# Nanobody variants against a Gordonia serine/threonine protein kinase

Target, a serine/threonine protein kinase from Gordonia (possibly a single domain): MTTSPTALLHAWPASALAAWAAARDAGRCAADDVLATLHHYAQVHELDPGGGILELLATVSGPAHLCVRMPAPGDAQGLPPGRPTDAAMTTRELLLVDDREPGASGPTRPLALIPIGTAERCRWQSMRYDAEIAVDRLVADDSLGELEYELKEATGTAATLIAGLSGARRRAPADLRDALAARVAAAQIDLPPHDLPRVDRVLASTAQIDGILSLVGSGALGDSGSQLNAADDQFRRLSSLTRRARSAAVNAVIAEFRYR

Starting nanobody, numbered sequentially along the chain: EVQLLESGGGEVQPGGSLRLSCAASGFTFSEYDMSWYRQAPGKQREWVSTIDDSGNTHYAESVKGRFTISRDNAKNTLYLQMSSLRAEDTAVYYCAKDPAFGFPVYEEFLSWGQGTLVTVKP

Modelled complex:
Amino acid sequence: MTTSPTALLHAWPASALAAWAAARDAGRCAADDVLATLHHYAQVHELDPGGGILELLATVSGPAHLCVRMPAPGDAQGLPPGRPTDAAMTTRELLLVDDREPGASGPTRPLALIPIGTAERCRWQSMRYDAEIAVDRLVADDSLGELEYELKEATGTAATLIAGLSGARRRAPADLRDALAARVAAAQIDLPPHDLPRVDRVLASTAQIDGILSLVGSGALGDSGSQLNAADDQFRRLSSLTRRARSAAVNAVIAEFRYR
Amino acid sequence: EVQLLESGGGEVQPGGSLRLSCAASGFTFSEYDMSWYRQAPGKQREWVSTIDDSGNTHYAESVKGRFTISRDNAKNTLYLQMSSLRAEDTAVYYCAKDPAFGFPVYEEFLSWGQGTLVTVKP
């Protein structure tokens, strides 16, 4: 087993920070709750450039807009080209901060916060986009209802793909079930208490599909390379959908706290 | 066990060229996306380029037009052809097997090698 030196304790720290910061700004939790949540990801958090955890919390305090994006090489999720977008290709997660006064709208040059680190230390790279981005419009682009429908179709596609790939060998169902459960658990995002059943359903579906895709990509099913190549476009579409759906679900939680 | 062994680094003048190689073993190379990352002294590791299992390529803006990623699945080898090198390209370059479908913080972490040093002298 090879371990990476860049692993955090949990996935999606920028999503957690954004949602908890929105909850704090809405008076629904204390600053200490945001700190406690961040400690699930790393012992120490730093803002680069600019300081420590207090400077990080100040950066996400009372902005005009917060928006998460989850880009990957070949899929920038509407982010313009530039240094912050390239930096996010390592972490596959980015938090946009429109740091104008509350109530501002339309294009701006936002800050990007990009968390990189290990369980010991997470360093939040802070970079300002040169390009203008309408952060409020990015938040509004995705419909959770439409994404939930697409995820329902995608769950069936993923199940069919797995059934086709695994049917050629005897598998150890308990080992595969445990491996899937572990991948689903690792994909959980530490969100503040919310009453948004559609968000919960979307996140559960994305975690299941991502867990399946991770198993396929790890080779745990023992499938031939020709079967994987033939389904490659479908796997990439599923992965793109789950990234879009996850970011939309998190942004819906942020919006619930900020606009309700 | 995943093993990735980078080579081809060295010293070069500005405007020069180098070709990096990465020999891979311990996994089915042709089924995975492969990437190059780099880390300059005192800076965070940054993404340079990715080639997917179908051969589609993607580049960071700072290297687009100057670097070319390629793979030879028969030899289990990843390449990075670097040209028009600049002082800012000085870094340790790492070959990486990308995590399945974009989850770098899963237990299926990025696997990468020891790196190869590229120095662009002023």
């Amino acid at each position: 087993m090879t371990t990476s030196p860049t692993a955090l304790l949990h996935a999606w720290p920028a999503s957690a920070l954004a949602a908890w910061a929105a909850a704090r700004d809405a008076g629904r939790c204390a600053a200490d709750d945001v700190l406690a949540t961040l400690h699930h990801y790393a012992q120490v958090h730093e803002l680069d450039p600019g300081g420590g955890i207090l400077e990080l919390l100040a950066t996400v305090s009372g902005p005009a807009h917060l928006c998460v994006r989850m880009p990957a090489p070949g899929d920038a999720q509407g982010l313009p080209p530039g240094r912050p977008t390239d930096a996010a290709m390592t972490t596959r997660e980015l938090l946009l901060v429109d740091d104008r006064e509350p109530g501002a709208s339309g294009p701006t040059r936002p800050l990007a916060l990009i968390p990189i680190g290990t369980a010991e230390r997470c360093r939040w790279q802070s970079m300002r986009y040169d390009a203008e981005i309408a952060v409020d419009r990015l938040v509004a682009d995705d419909s959770l209802g439409e994404l939930e429908y697409e995820l329902k179709e995608a769950t069936g596609t993923a199940a069919t793909l797995i059934a086709g790939l695994s049917g050629a060998r005897r598998r150890a169902p308990a080992d595969l079930r445990d491996a899937l459960a572990a991948r689903v658990a690792a994909a959980q995002i530490d969100l503040p208490p919310h009453d948004l059943p559609r968000v919960d359903r979307v996140l559960a579906s994305t975690a299941q599909i991502d867990g399946i895709l991770s198993l396929v990509g790890s080779g745990a099913l023992g499938d031939s390379g020709s079967q994987l190549n033939a389904a490659d476009d479908q796997f990439r579409r599923l992965s793109s959908l789950t990234r879009r759906a996850r970011s939309a679900a998190v942004n819906a939680v942020i919006a619930e706290f900020r606009y309700r | 066990e995943v093993q990735l062994l980078e080579s081809g680094g060295g010293e070069v003048q500005p405007g020069g060229s180098l070709r990096l190689s990465c020999a891979a073993s311990g996994f089915t190379f042709s089924e995975y996306d492969m990437s190059w990352y780099r880390q300059a002294p005192g800076k965070q590791r940054e993404w340079v380029s990715t080639i997917d299992d179908s051969g589609n390529t993607h580049y960071a803006e700072s290297v687009k037009g100057r670097f070319t990623i390629s793979r030879d699945n028969a030899k289990n080898t990843l390449y990075l052809q670097m040209s028009s090198l600049r002082a800012e390209d000085t870094a340790v370059y790492y070959c990486a097997k990308d995590p399945a479908f974009g989850f770098p913080v899963y237990e299926e972490f990025l696997s990468w090698g020891q790196g190869t040093l590229v120095t662009v002298k002023p």

All structures and outcomes here are computed predictions rather than measurements.

## CDR loops at the target surface

Candidate 1, E31->S + A100->E + E108->L in the binder, seems to hurt predicted binding severely. In the starting design, binder E31 hydrogen-bonds to the backbone of target G225, A100 rests on target G217, and E108 forms a salt bridge with target R183. The variant cannot be placed reliably. Losing the bridge or crowding a charge against the target could be responsible, but the substitutions are not separated.

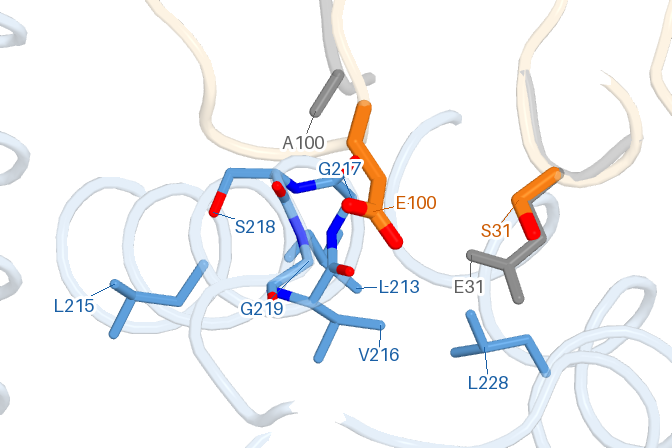
E31->S + A100->E overlaid on the earlier pose near target G217 and L228, with old side chains gray, new ones orange and target residues blue. Only one of the repeated predictions is pictured each time, with dashes for its possible hydrogen bonds; a bond that most other predictions lack is treated as absent in the text.

With candidate 2, H58->S + G102->Q + E108->W, predicted target engagement falls far below that of the running best, still the starting design. Binder H58 had lain against target P73 and G74, while G102 grazed target W12 and R92. No dependable pose emerges. The acid facing target R183 is again removed, although added bulk at binder position 102 might also contribute.

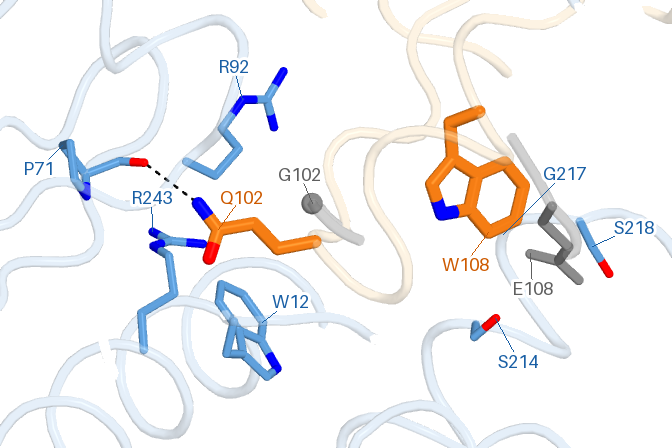
G102->Q + E108->W, with target W12, R92, S214 and S218.

For candidate 3, Y106->M, we would expect binding to be much weaker than the running best's. The binder's tyrosine lies against target R183 and A186 and hydrogen-bonds to the R183 backbone. Methionine offers neither a flat ring nor a hydroxyl, which may explain why its placement on the target is uncertain.

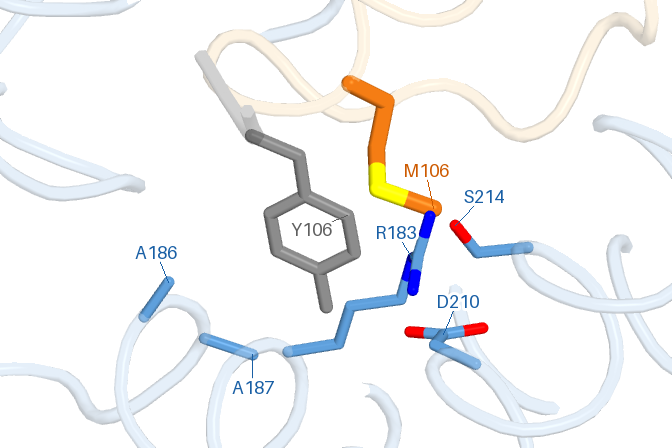
Y106->M, with target R183, A186 and A187.

Candidate 4, D33->L, appears to harm modelled binding greatly. Binder D33 forms a salt bridge with target R236, and the leucine variant has no well-defined pose. A hydrocarbon side chain cannot offset the arginine's charge, suggesting that this pairing helps anchor CDR1.

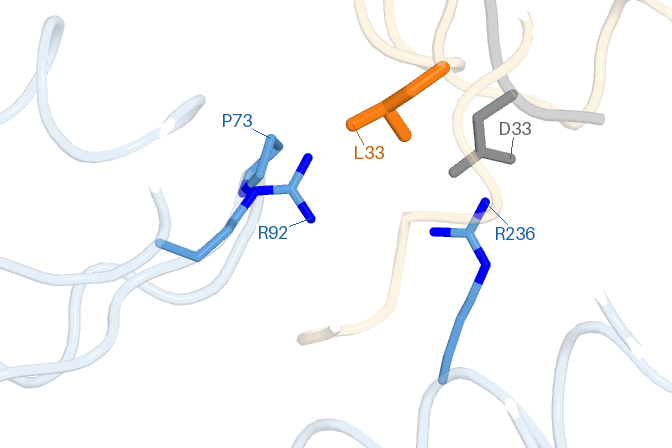
D33->L, with target P73, R92 and R236.

In candidate 5, G102->Y + E108->D + S111->E, predicted engagement is comparable to the running best's. Binder Y102 gains contact with target R92, the shorter D108 loses the salt bridge to target R183, and position 111 still makes no lasting contact. Gains and losses may cancel, and the starting design is retained.

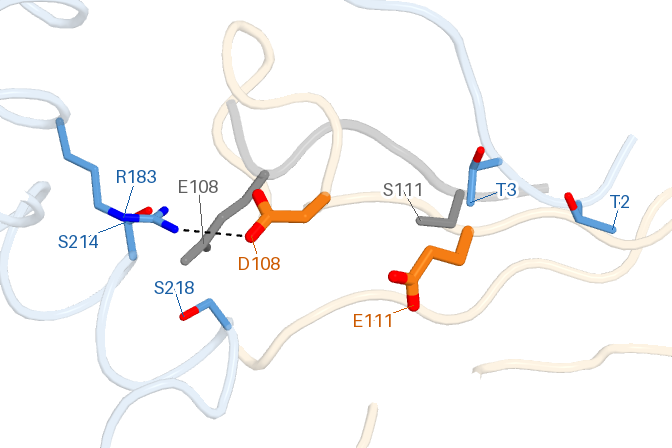
E108->D + S111->E, with target T2, T3, R183 and S218.

## The middle of CDR3

For candidate 6, F101->Y, we would expect much stronger binding than the running best's. Binder F101 sat against target L213, F235 and S239, with a backbone hydrogen bond to S239. Tyrosine gives up S239 but keeps the other partners, adds target V216, G217 and R236, and hydrogen-bonds to target D232. Its hydroxyl plausibly secures the ring at the polar edge of a hydrophobic patch. This candidate becomes the running best.

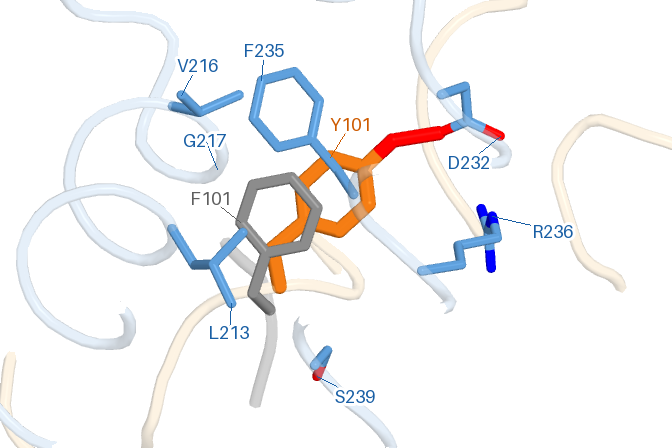
F101->Y, with target L213, V216, D232, F235 and R236.

Candidate 7, P99->R + P104->L + E108->Q, seems to hurt predicted binding. Binder position 99 trades contact with target G217 for an approach to the like-charged target R92. Binder L104 only skims target T91, where proline sat closely, and Q108 loses the bridge to target R183. Repulsion, looser packing and the lost charge pair could each contribute.

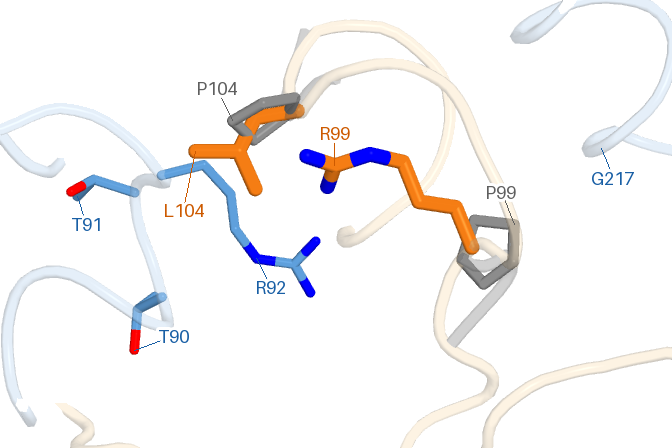
P99->R + P104->L, with target T90, T91, R92 and G217.

With candidate 8, A100->E, computed engagement is sharply reduced relative to the running best. Binder A100 now makes only glancing contact with target R236 and S239, yet glutamate there leaves no reliable pose. Those contacts do not explain the loss; the loop may lack room for a larger, charged side chain.

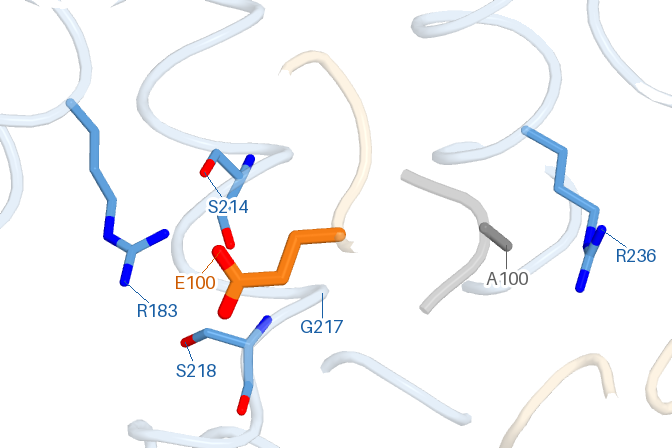
A100->E overlaid on the earlier pose, with target S214, G217, S218 and R236.

For candidate 9, E31->D + Y101->W + G102->A, expected binding is far weaker than the running best's. Binder E31 had only brushed target N229, as had G102 with target L213 and S214, whereas Y101 was closely engaged. The variant's placement is unresolved. Losing the hydroxyl that meets target D232 may matter, as may restricting the loop's glycine backbone.

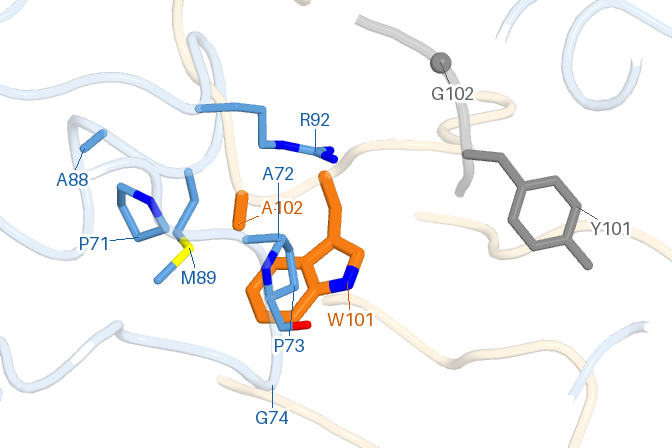
Y101->W + G102->A overlaid on the earlier pose, with target P73, M89 and R92.

Candidate 10, H58->Y + Y101->W, appears to weaken modelled binding. Binder Y58 keeps histidine's contacts with target P73 and G74. Binder W101 still occupies the hydrophobic patch, but loses target G217 and the hydrogen bond to target D232. This points to tryptophan as the likelier cause, without isolating it.

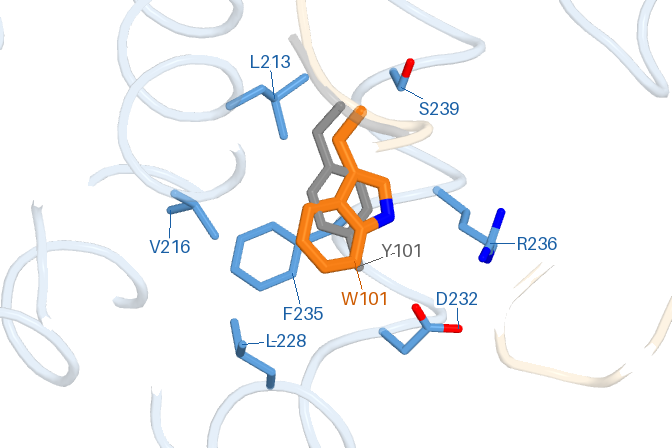
Y101->W, with target L213, V216, D232 and F235.

## CDR2 and the flanks of CDR3

In candidate 11, T50->L + H58->N + E107->L, predicted engagement is reduced relative to the running best. Binder L50 and N58 both remain against target P73, but position 58 loses target G74. Binder L107 reaches target A7, where glutamate had only grazed target S4. Elsewhere, binder P99 and F103 lose target G217 and A186, respectively, so disturbed CDR3 packing may outweigh the new contacts.

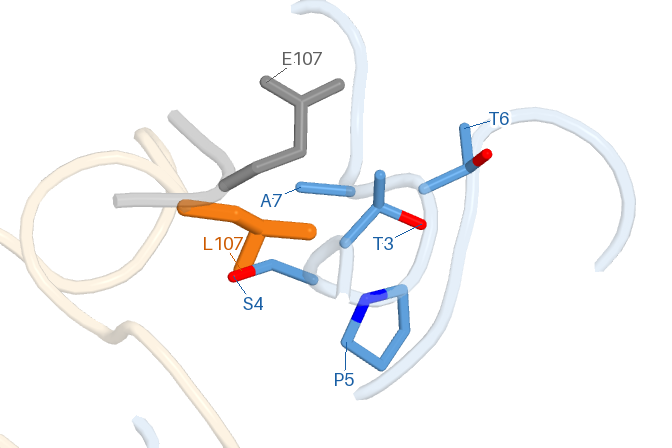
E107->L, with target S4, P5, T6 and A7.

For candidate 12, D53->N + H58->Y, we would expect stronger binding than the running best's. Binder D53 bridged to target R236 but also sat near the negatively charged target D232. Asparagine forgoes the bridge and hydrogen-bonds to D232, while binder Y58 stays against target P73 and G74. Relief of repulsion is a plausible reason, although the larger ring may help too. Both substitutions are carried forward.

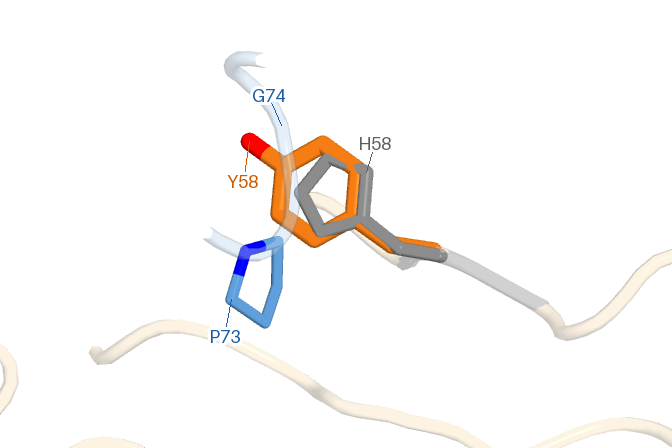
H58->Y, with target P73 and G74.

Candidate 13, E108->V + F109->I, seems to hurt predicted binding badly. Binder V108 loses both the salt bridge to target R183 and contact with target S218. Binder F109 had rested on target R92, whereas isoleucine only brushes target S4 and T6. The binder shifts on the target, suggesting that the original pair helps position CDR3.

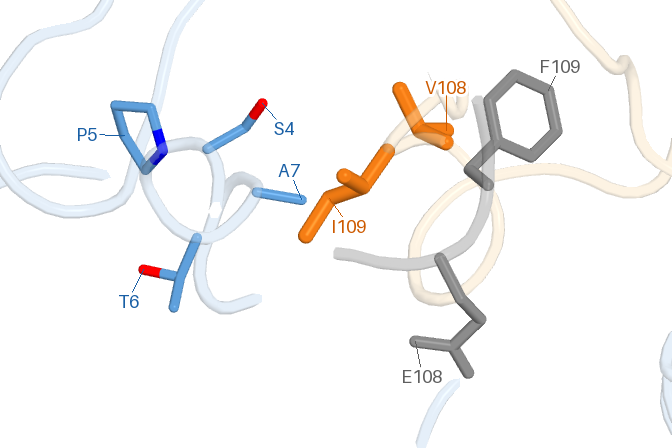
E108->V + F109->I, with the old binder overlaid on the new pose near target S4, P5, T6 and A7.

With candidate 14, Y58->F + Y101->H + E108->L, modelled engagement drops far below the running best's. No trustworthy pose is found. Binder F58 retains a ring that could meet target P73 and G74, but H101 may be too small to span the patch and reach target D232 as tyrosine did. Binder L108 also cannot pair with target R183. Their separate shares are unknown.

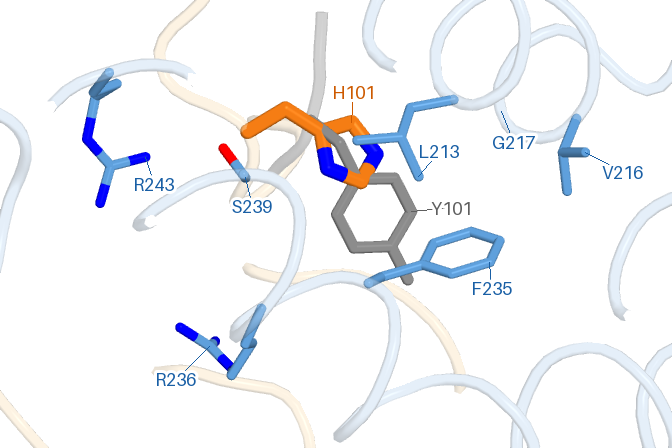
Y101->H, with target L213, V216, F235 and R236.

For candidate 15, E31->R + Y58->I + Y106->A, we would expect weaker binding than the running best's. Binder position 31 leaves target G225 for contact with target L228 and a salt bridge to target D232. However, binder I58 loses target P73, and A106 loses tyrosine's hold on target R183 and A186. The missing ring at 106 may outweigh the new bridge, consistent with the methionine result.

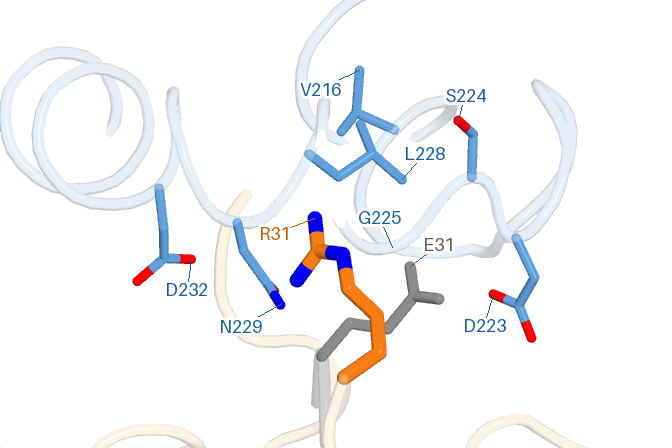
E31->R, with target G225, L228 and D232.

Candidate 16, N53->R + P99->N + E108->D, seems to help predicted binding. Binder R53 replaces the hydrogen bond to target D232 with a salt bridge, despite lying near the positive target R236. Binder N99 keeps contact with target G217 and adds a hydrogen bond to the backbone of target S214, which proline could not donate. Here, unlike in candidate 5, binder D108 preserves the bridge to target R183. No substitution can be credited alone, and all three enter the running best.

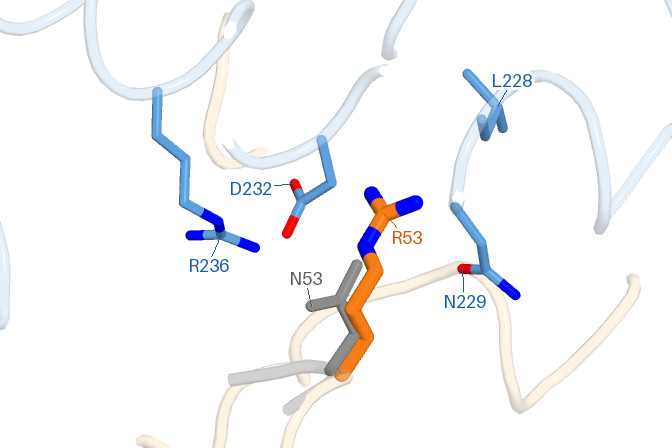
N53->R, with target L228, N229, D232 and R236.

In candidate 17, Y58->N, computed engagement is on par with the running best's. Asparagine makes only marginal contact with target P73 and G74, where the binder's ring lay closely, so that packing appears to contribute little in this background. Tyrosine is retained.

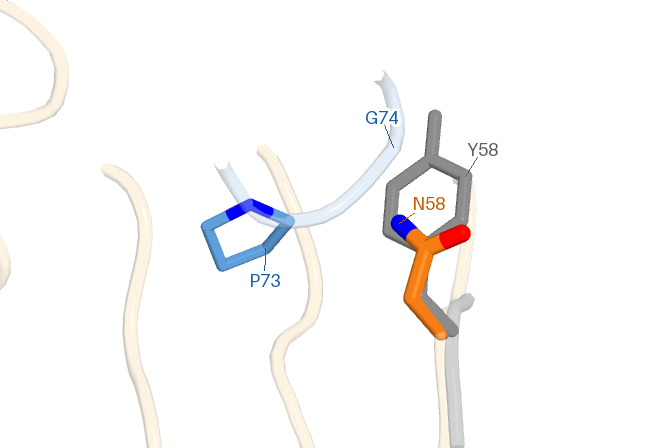
Y58->N, with target P73 and G74.

## The assembled interface

The best design overall is candidate 16, predicted to bind far better than the start. It differs from the start by D53->R + H58->Y + P99->N + F101->Y + E108->D.

Final sequence: EVQLLESGGGEVQPGGSLRLSCAASGFTFSEYDMSWYRQAPGKQREWVSTIDRSGNTYYAESVKGRFTISRDNAKNTLYLQMSSLRAEDTAVYYCAKDNAYGFPVYEDFLSWGQGTLVTVKP

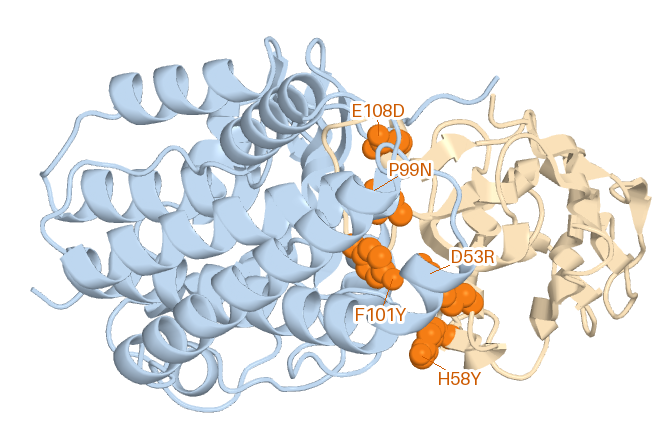
The whole final complex, with the target pale blue, the binder pale orange and side chains that differ from the start as orange spheres.

The predictions favor an interface led by CDR3, with polar anchors around aromatic packing. The clearest preference is tyrosine at binder position 101, whose ring meets target L213, V216 and F235 while hydrogen-bonding to target D232. Single substitutions also support keeping binder Y106 against target R183 and A186, an acid at binder position 33 opposite target R236, and a small residue at binder position 100.

Combined substitutions suggest, less firmly, that the binder benefits from arginine or asparagine at 53 facing target D232, a neutral hydrogen-bond donor at 99, either acid at 108 near target R183, and an aromatic ring at 109 against target R92. Binder F103 and framework residues Y37, W47 and W112 supply further packing but are never varied, while position 58 appears tolerant.

The predictions disfavor leucine at binder position 33, glutamate at 100 and removal of the ring at 106. Every candidate with tryptophan or histidine at 101, arginine at 99 or an uncharged residue at 108 is also predicted to bind more weakly, although each carries other substitutions as well.